Researcher: The target is an RNA polymerase sigma-70 region 4 domain-containing protein.

Target sequence: MSKEILKINSFFKSALKHEVEQVKEKIVLSERQEKIFDMFYIKKVDIGFIADSLYVSVSVINEELKSIRKKVLKVI

Starting nanobody, numbered sequentially along the chain: QVQLQESGGGLVQAGGSLRLSCAASGSISGIKFIGWYRQAPGKQRELVAVIYGDGIGYADSVKGRFTISRDNAKNTVYLQMDSLRPEDTAVYYCNADDPGSLLDDYWGQGTQVTVSS

This is the structural model for those sequences.
Amino acid sequence: MSKEILKINSFFKSALKHEVEQVKEKIVLSERQEKIFDMFYIKKVDIGFIADSLYVSVSVINEELKSIRKKVLKVI
Amino acid sequence: QVQLQESGGGLVQAGGSLRLSCAASGSISGIKFIGWYRQAPGKQRELVAVIYGDGIGYADSVKGRFTISRDNAKNTVYLQMDSLRPEDTAVYYCNADDPGSLLDDYWGQGTQVTVSS
């Protein structure tokens, strides 16, 4: 697991409500990325559920998460 | 604030069916995340089924057997549970987000489902 992924996981594990809201306000997410961010980082939903609910593959979710992580790292 | 009340639980034999209802005290039409969770004795609470916007997802253990739905006009969320197994025994909880924030949510008190072999 990369140091970048560890930093993101640590942030969301301990983050307060207003800290998560601030991150989301500072980054620009596509409509699909926003849904993925909400489900994965806020609601802690497994990627299998997310893929099902968005009618896409797990591979698509993982690619979107890579993009989201790059954006999150710039502001945390 | 939204209050949630589950009903429809009970004792059922394996292979049977139950329909759980979650009645909301206010409108659910603007709510993004609505889910059913369950907690078996000695286990952590787990997500079973979710509606996020117009999308629906299920835990692998219940796919093909459980169906989540909502009726916004009745402010009610349903979980249809078919082909029940003893391992589905748990307290089932309804969860809904506040319409303005996914970080604020509401939980029902739970309804017991017991599946005998």

Modeller: All structures and effects here come from comparing computed predictions, not from measurements.

Researcher: Does p.Tyr52Val in the binder damage predicted binding?

Modeller: It does; predicted binding suffers. Tyr52, in CDR2, rests against the target's Lys35, Asp38 and Met39 and hydrogen-bonds to Asp38. Valine is shorter and has no hydroxyl, so it may not reach that patch, and the candidate has no reliable pose.

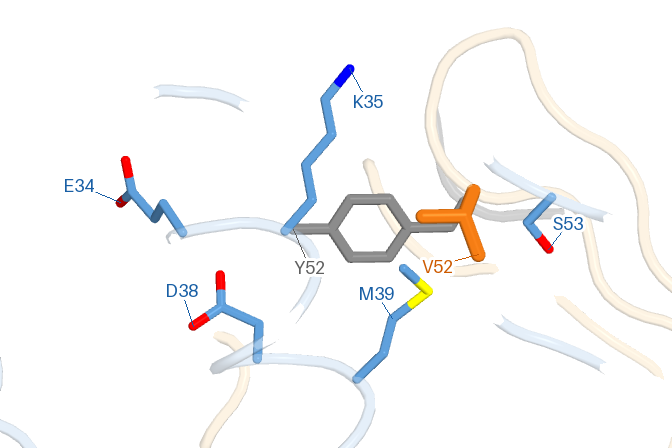
Close-up of p.Tyr52Val near target Lys35, Asp38 and Met39, with the old side chain gray, the new one orange and target residues blue. Only one of the repeated predictions is pictured each time, with dashes for its possible hydrogen bonds; the text counts only contacts that most of the models share.

Researcher: How does predicted affinity change with p.Tyr52Phe + p.Gly57Pro?

Modeller: It falls. Phenylalanine keeps the ring but cannot make that hydrogen bond. Proline stiffens CDR2 where glycine only grazes the target's Phe49, Asp52 and Ser53. The placement is uncertain, and either substitution could be responsible.

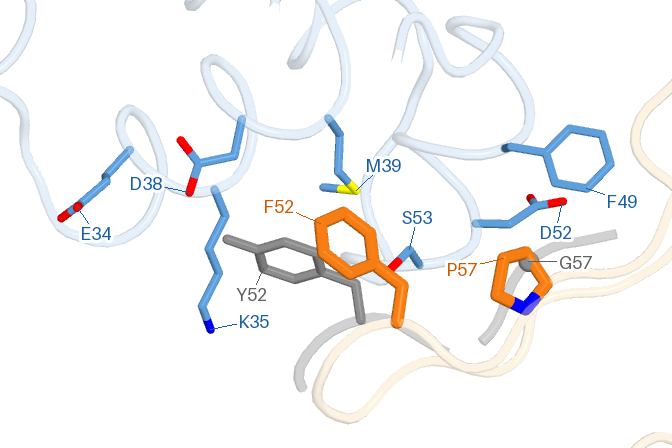
Close-up of p.Tyr52Phe + p.Gly57Pro with target Asp38, Met39, Phe49 and Ser53.

Researcher: How does p.Tyr52Gly look?

Modeller: Poor; modelled binding deteriorates, with no dependable pose. Removing the side chain presumably leaves the target's Lys35, Asp38 and Met39 uncovered, with nothing to compensate.

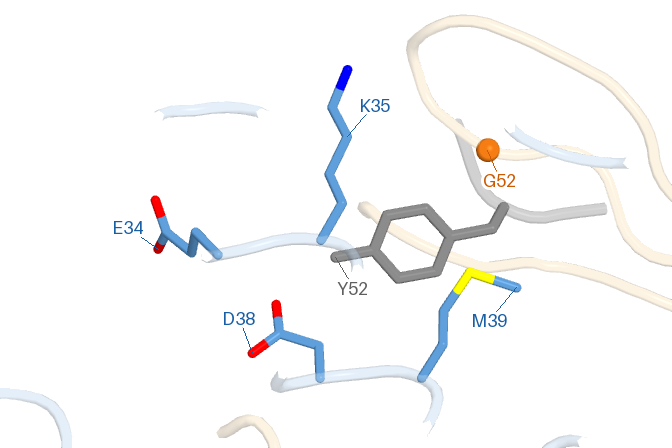
Close-up of p.Tyr52Gly with target Lys35, Asp38 and Met39.

Researcher: Is p.Lys32Asn + p.Tyr52Trp expected to harm binding?

Modeller: Yes, predicted binding weakens, and the pose is unresolved. Asparagine removes a CDR1 positive charge at the edge of the target's acidic Glu34 and Asp38, while tryptophan may crowd the tyrosine's site. Their effects can't be separated.

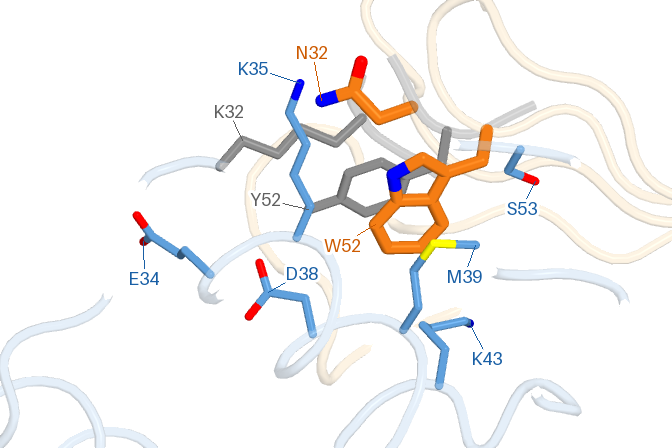
Close-up of p.Lys32Asn + p.Tyr52Trp with target Glu34, Lys35, Asp38 and Met39.

Researcher: What happens to affinity with p.Phe33Asn + p.Tyr52Phe + p.Asp104Val?

Modeller: Predicted affinity drops. The candidate gives up the Phe33 ring against the target's Lys43 and Val45, the hydroxyl that bonds to its Asp38, and a CDR3 salt bridge to its Lys17. Without a trustworthy pose, I can't say which loss matters most.

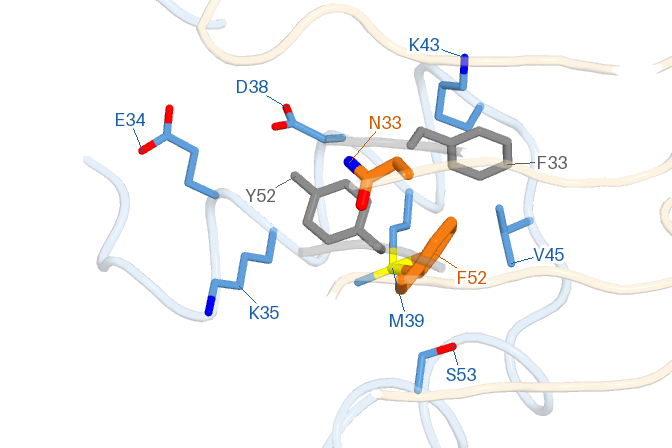
Close-up of p.Phe33Asn + p.Tyr52Phe from this candidate, with target Asp38, Lys43 and Val45.

Researcher: What is the outlook for p.Phe33Ile + p.Gly57Leu?

Modeller: Unfavorable; computed binding declines and the docking is uncertain. Isoleucine is hydrophobic but lacks the flat face that phenylalanine offers the target's Lys43 and Val45. Alternatively, leucine may be too bulky beside the target's Phe49.

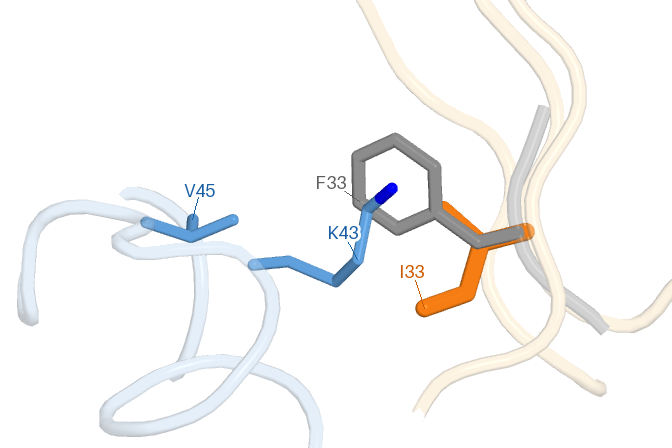
Close-up of p.Phe33Ile, laid onto the earlier pose, with target Lys43 and Val45.

Researcher: Does p.Phe33Ser + p.Gly57Asp hurt binding?

Modeller: It does in the prediction, which finds no convincing pose. Serine offers little surface to the target's Lys43 and Val45, and aspartate could be repelled by the target's Asp52. Either or both may contribute.

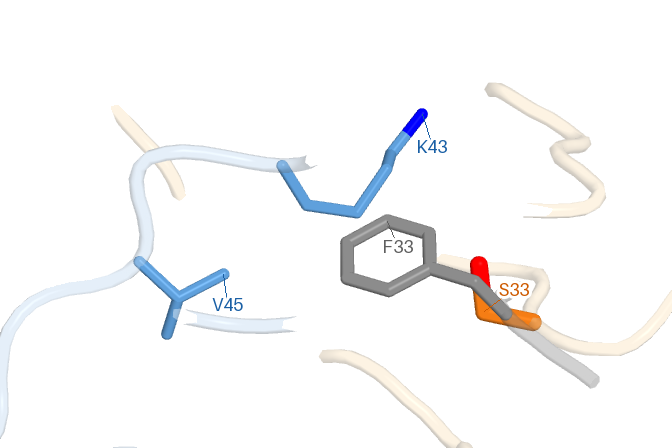
Close-up of p.Phe33Ser, laid onto the earlier pose, with target Lys43 and Val45.

Researcher: Describe the effect of p.Val50Trp + p.Tyr52Phe + p.Ile56Val.

Modeller: Predicted affinity falls, again without a reliable pose. Val50 in CDR2 sits against the target's Phe49, where tryptophan may not fit. The hydrogen bond from Tyr52 also goes, while Ile56 has little contact to lose. No single cause is isolated.

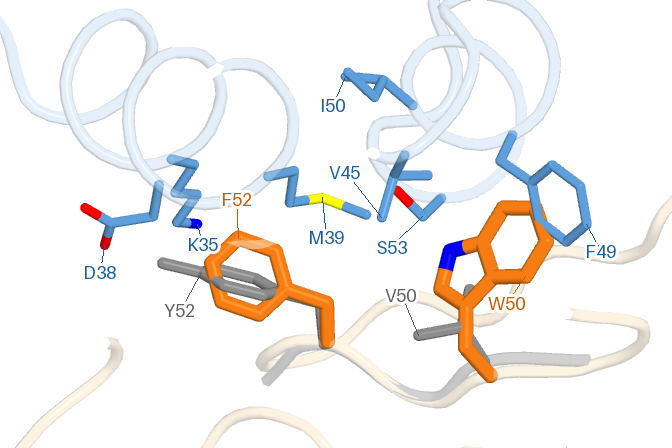
Close-up of p.Val50Trp + p.Tyr52Phe, laid onto the earlier pose, with target Asp38, Met39 and Phe49.

Researcher: How does p.Leu103Glu look?

Modeller: Very promising: predicted binding improves greatly. Leu103 in CDR3 lies against the target's Lys17, Glu21 and Ile42, whereas Glu103 makes only a backbone hydrogen bond to Lys17. The binder's Pro99 now meets the target's Asp38 and Ile42, its Leu102 leaves Asp38, and its Asn95 hydrogen-bonds to the target's Lys43. Removing the leucine may let the loop settle better. This becomes the best design so far.

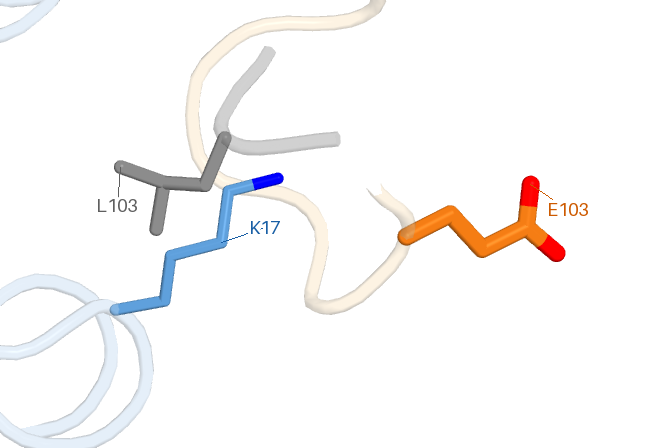
Close-up of p.Leu103Glu with target Lys17, the old binder laid onto the new pose.

Researcher: Does adding p.Val50Tyr damage binding?

Modeller: It does; predicted binding suffers. Valine touches only the target's Phe49. Tyrosine also reaches Met39, Val45 and Ser53, and hydrogen-bonds to Ser53 and the Phe49 backbone. Those extra contacts don't explain the decline, though the larger ring may strain the fit. Valine stays.

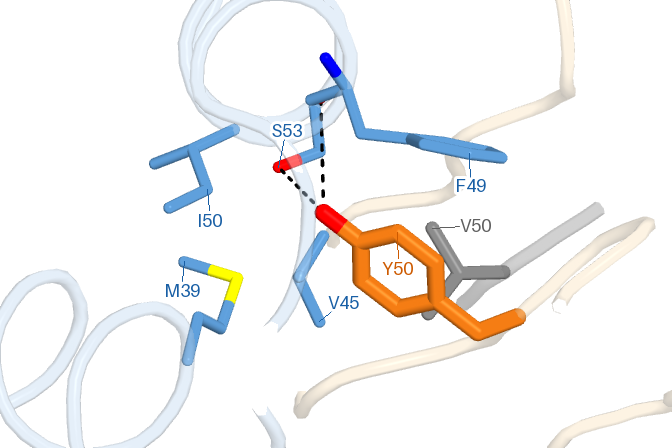
Close-up of p.Val50Tyr with target Met39, Val45, Phe49 and Ser53.

Researcher: How does affinity respond to p.Gly57Pro + p.Tyr58Glu + p.Gly100Tyr?

Modeller: Predicted affinity falls sharply, and no credible pose remains. All three original residues only brush the target, 57 and 58 near its Phe49, and 100 near its Glu21 and Lys24. Proline could distort CDR2, glutamate could repel the target's Asp52, or tyrosine could crowd CDR3.

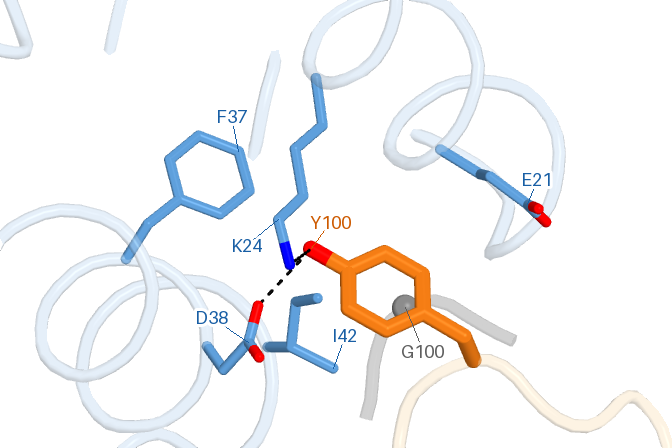
Close-up of p.Gly100Tyr with target Glu21, Lys24, Asp38 and Ile42.

Researcher: What about p.Gly55Trp + p.Pro99Leu?

Modeller: Promising: modelled binding improves, and both carry forward. Gly55 in CDR2 hardly reaches the target, but tryptophan lies against its Lys35 and Leu54. Leu99 keeps proline's contacts with target Asp38, Ile42 and Lys43. The target's Met39 trades the binder's Tyr52 for its Phe33, Glu103 loses its backbone bond, and the binder's Asp97 nears the like-charged target Glu21. Added hydrophobic contact may outweigh these costs, but neither substitution can take the credit alone.

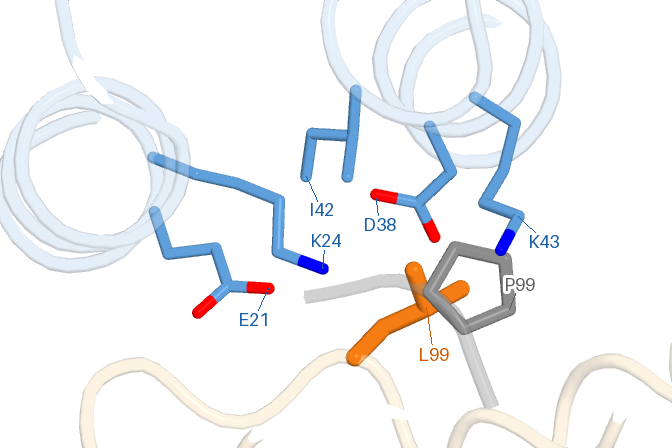
Close-up of p.Pro99Leu with target Asp38, Ile42 and Lys43.

Researcher: Is p.Ile31Leu + p.Leu99Gly damaging?

Modeller: It is; predicted binding suffers badly, with no dependable pose. Ile31 in CDR1 has no consistent target contact, whereas Leu99 covers the target's Asp38, Ile42 and Lys43. Losing that side chain is the likelier cause, although the pair leaves it unproven.

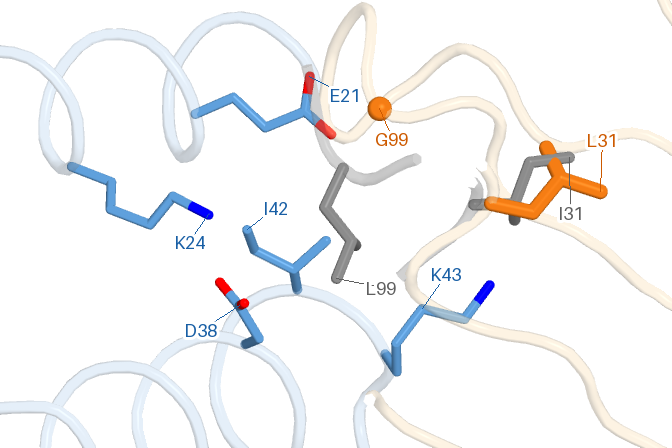
Close-up of p.Ile31Leu + p.Leu99Gly, laid onto the earlier pose, with target Asp38, Ile42 and Lys43.

Researcher: Describe the change from p.Phe33Trp + p.Trp55Asp + p.Gly100Arg.

Modeller: Predicted affinity rises, giving a new best design so far. Trp33 keeps phenylalanine's contacts with the target's Met39 and Lys43 and adds Val45. Asp55 still touches target Leu54 but replaces packing against Lys35 with a salt bridge. Arg100, like glycine, only skims target Glu21. The larger ring and the charge pair are both plausible contributors.

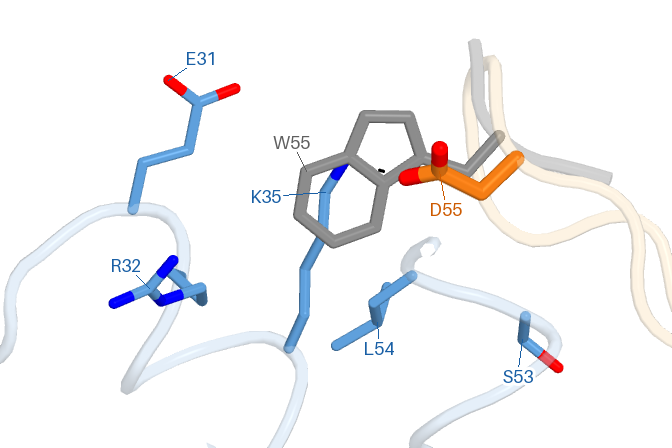
Close-up of p.Trp55Asp with target Lys35 and Leu54.

Researcher: How does p.Tyr52Leu + p.Glu103Gly look?

Modeller: Favorable: predicted binding improves, and both are kept. Leu52 retains the target's Lys35 and Met39 but gives up Asp38, which now forms a salt bridge with the binder's Lys32. Position 103 goes from a glancing contact with target Lys17 to nothing steady. The binder's Ser101 gains target His18 and Glu21, while Trp33 loses Met39 and Val45. Tyrosine is thus dispensable in this setting, perhaps because Asp38 has another partner, though the two effects aren't separable.

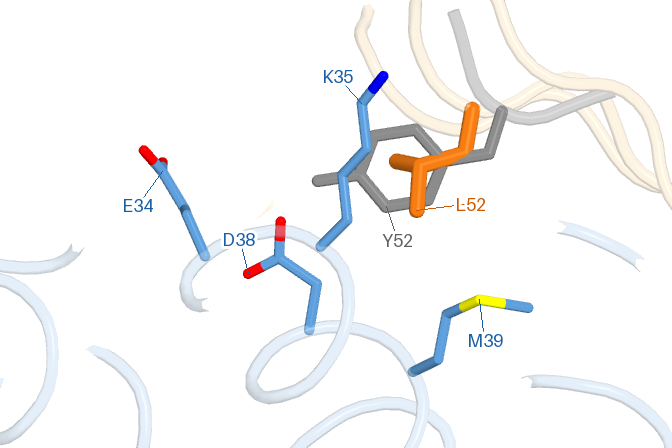
Close-up of p.Tyr52Leu with target Lys35, Asp38 and Met39.

Researcher: Does p.Tyr58Arg impair binding?

Modeller: It does; predicted binding weakens. Tyrosine grazes the target's Phe49 and Ser53, and arginine grazes Phe49 and Asp52 without forming a salt bridge. In CDR3, Ser101 loses the target's His18 and Gln22, which suggests a shift that the local contacts don't explain. Tyrosine stays.

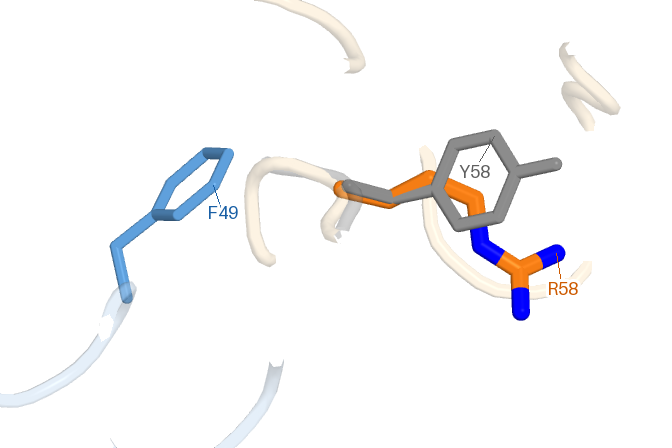
Close-up of p.Tyr58Arg with target Phe49.

Researcher: Which design is best overall?

Modeller: It carries p.Phe33Trp + p.Tyr52Leu + p.Gly55Asp + p.Pro99Leu + p.Gly100Arg + p.Leu103Gly. It is predicted to bind far better than the start, with a confidently modelled interface.

Final sequence: QVQLQESGGGLVQAGGSLRLSCAASGSISGIKWIGWYRQAPGKQRELVAVILGDDIGYADSVKGRFTISRDNAKNTVYLQMDSLRPEDTAVYYCNADDLRSLGDDYWGQGTQVTVSS

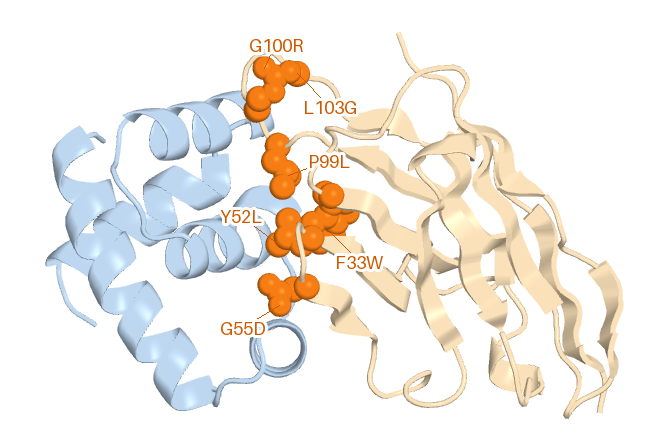
The whole final complex, with the target pale blue, the binder pale orange and side chains that differ from the start as orange spheres.

Researcher: What does this target want from a binder?

Modeller: The predictions favor hydrophobic contacts ringed by complementary charges. The binder's Leu99 covers target Asp38, Ile42 and Lys43, and an aromatic residue at 33 also lies against Lys43. Leu47 and a compact Val50 meet the target's Phe49, while Leu52 covers its Lys35 and Met39.

Around these, the binder's Lys32 pairs with target Glu34 and Asp38, Asp55 with Lys35, Lys63 with Asp52, and Asp97 with Lys17 and Lys43. The binder's Asn95 and Ser101 hydrogen-bond to target Lys43 and Glu25, respectively.

The predictions argue against large aromatics at binder position 50, leucine at 103, arginine at 58, and valine or glycine at 52 in the starting design. Less certainly, since they appear only in combinations, they also disfavor replacing Gly57, losing the ring at 33 and removing the side chain at 99.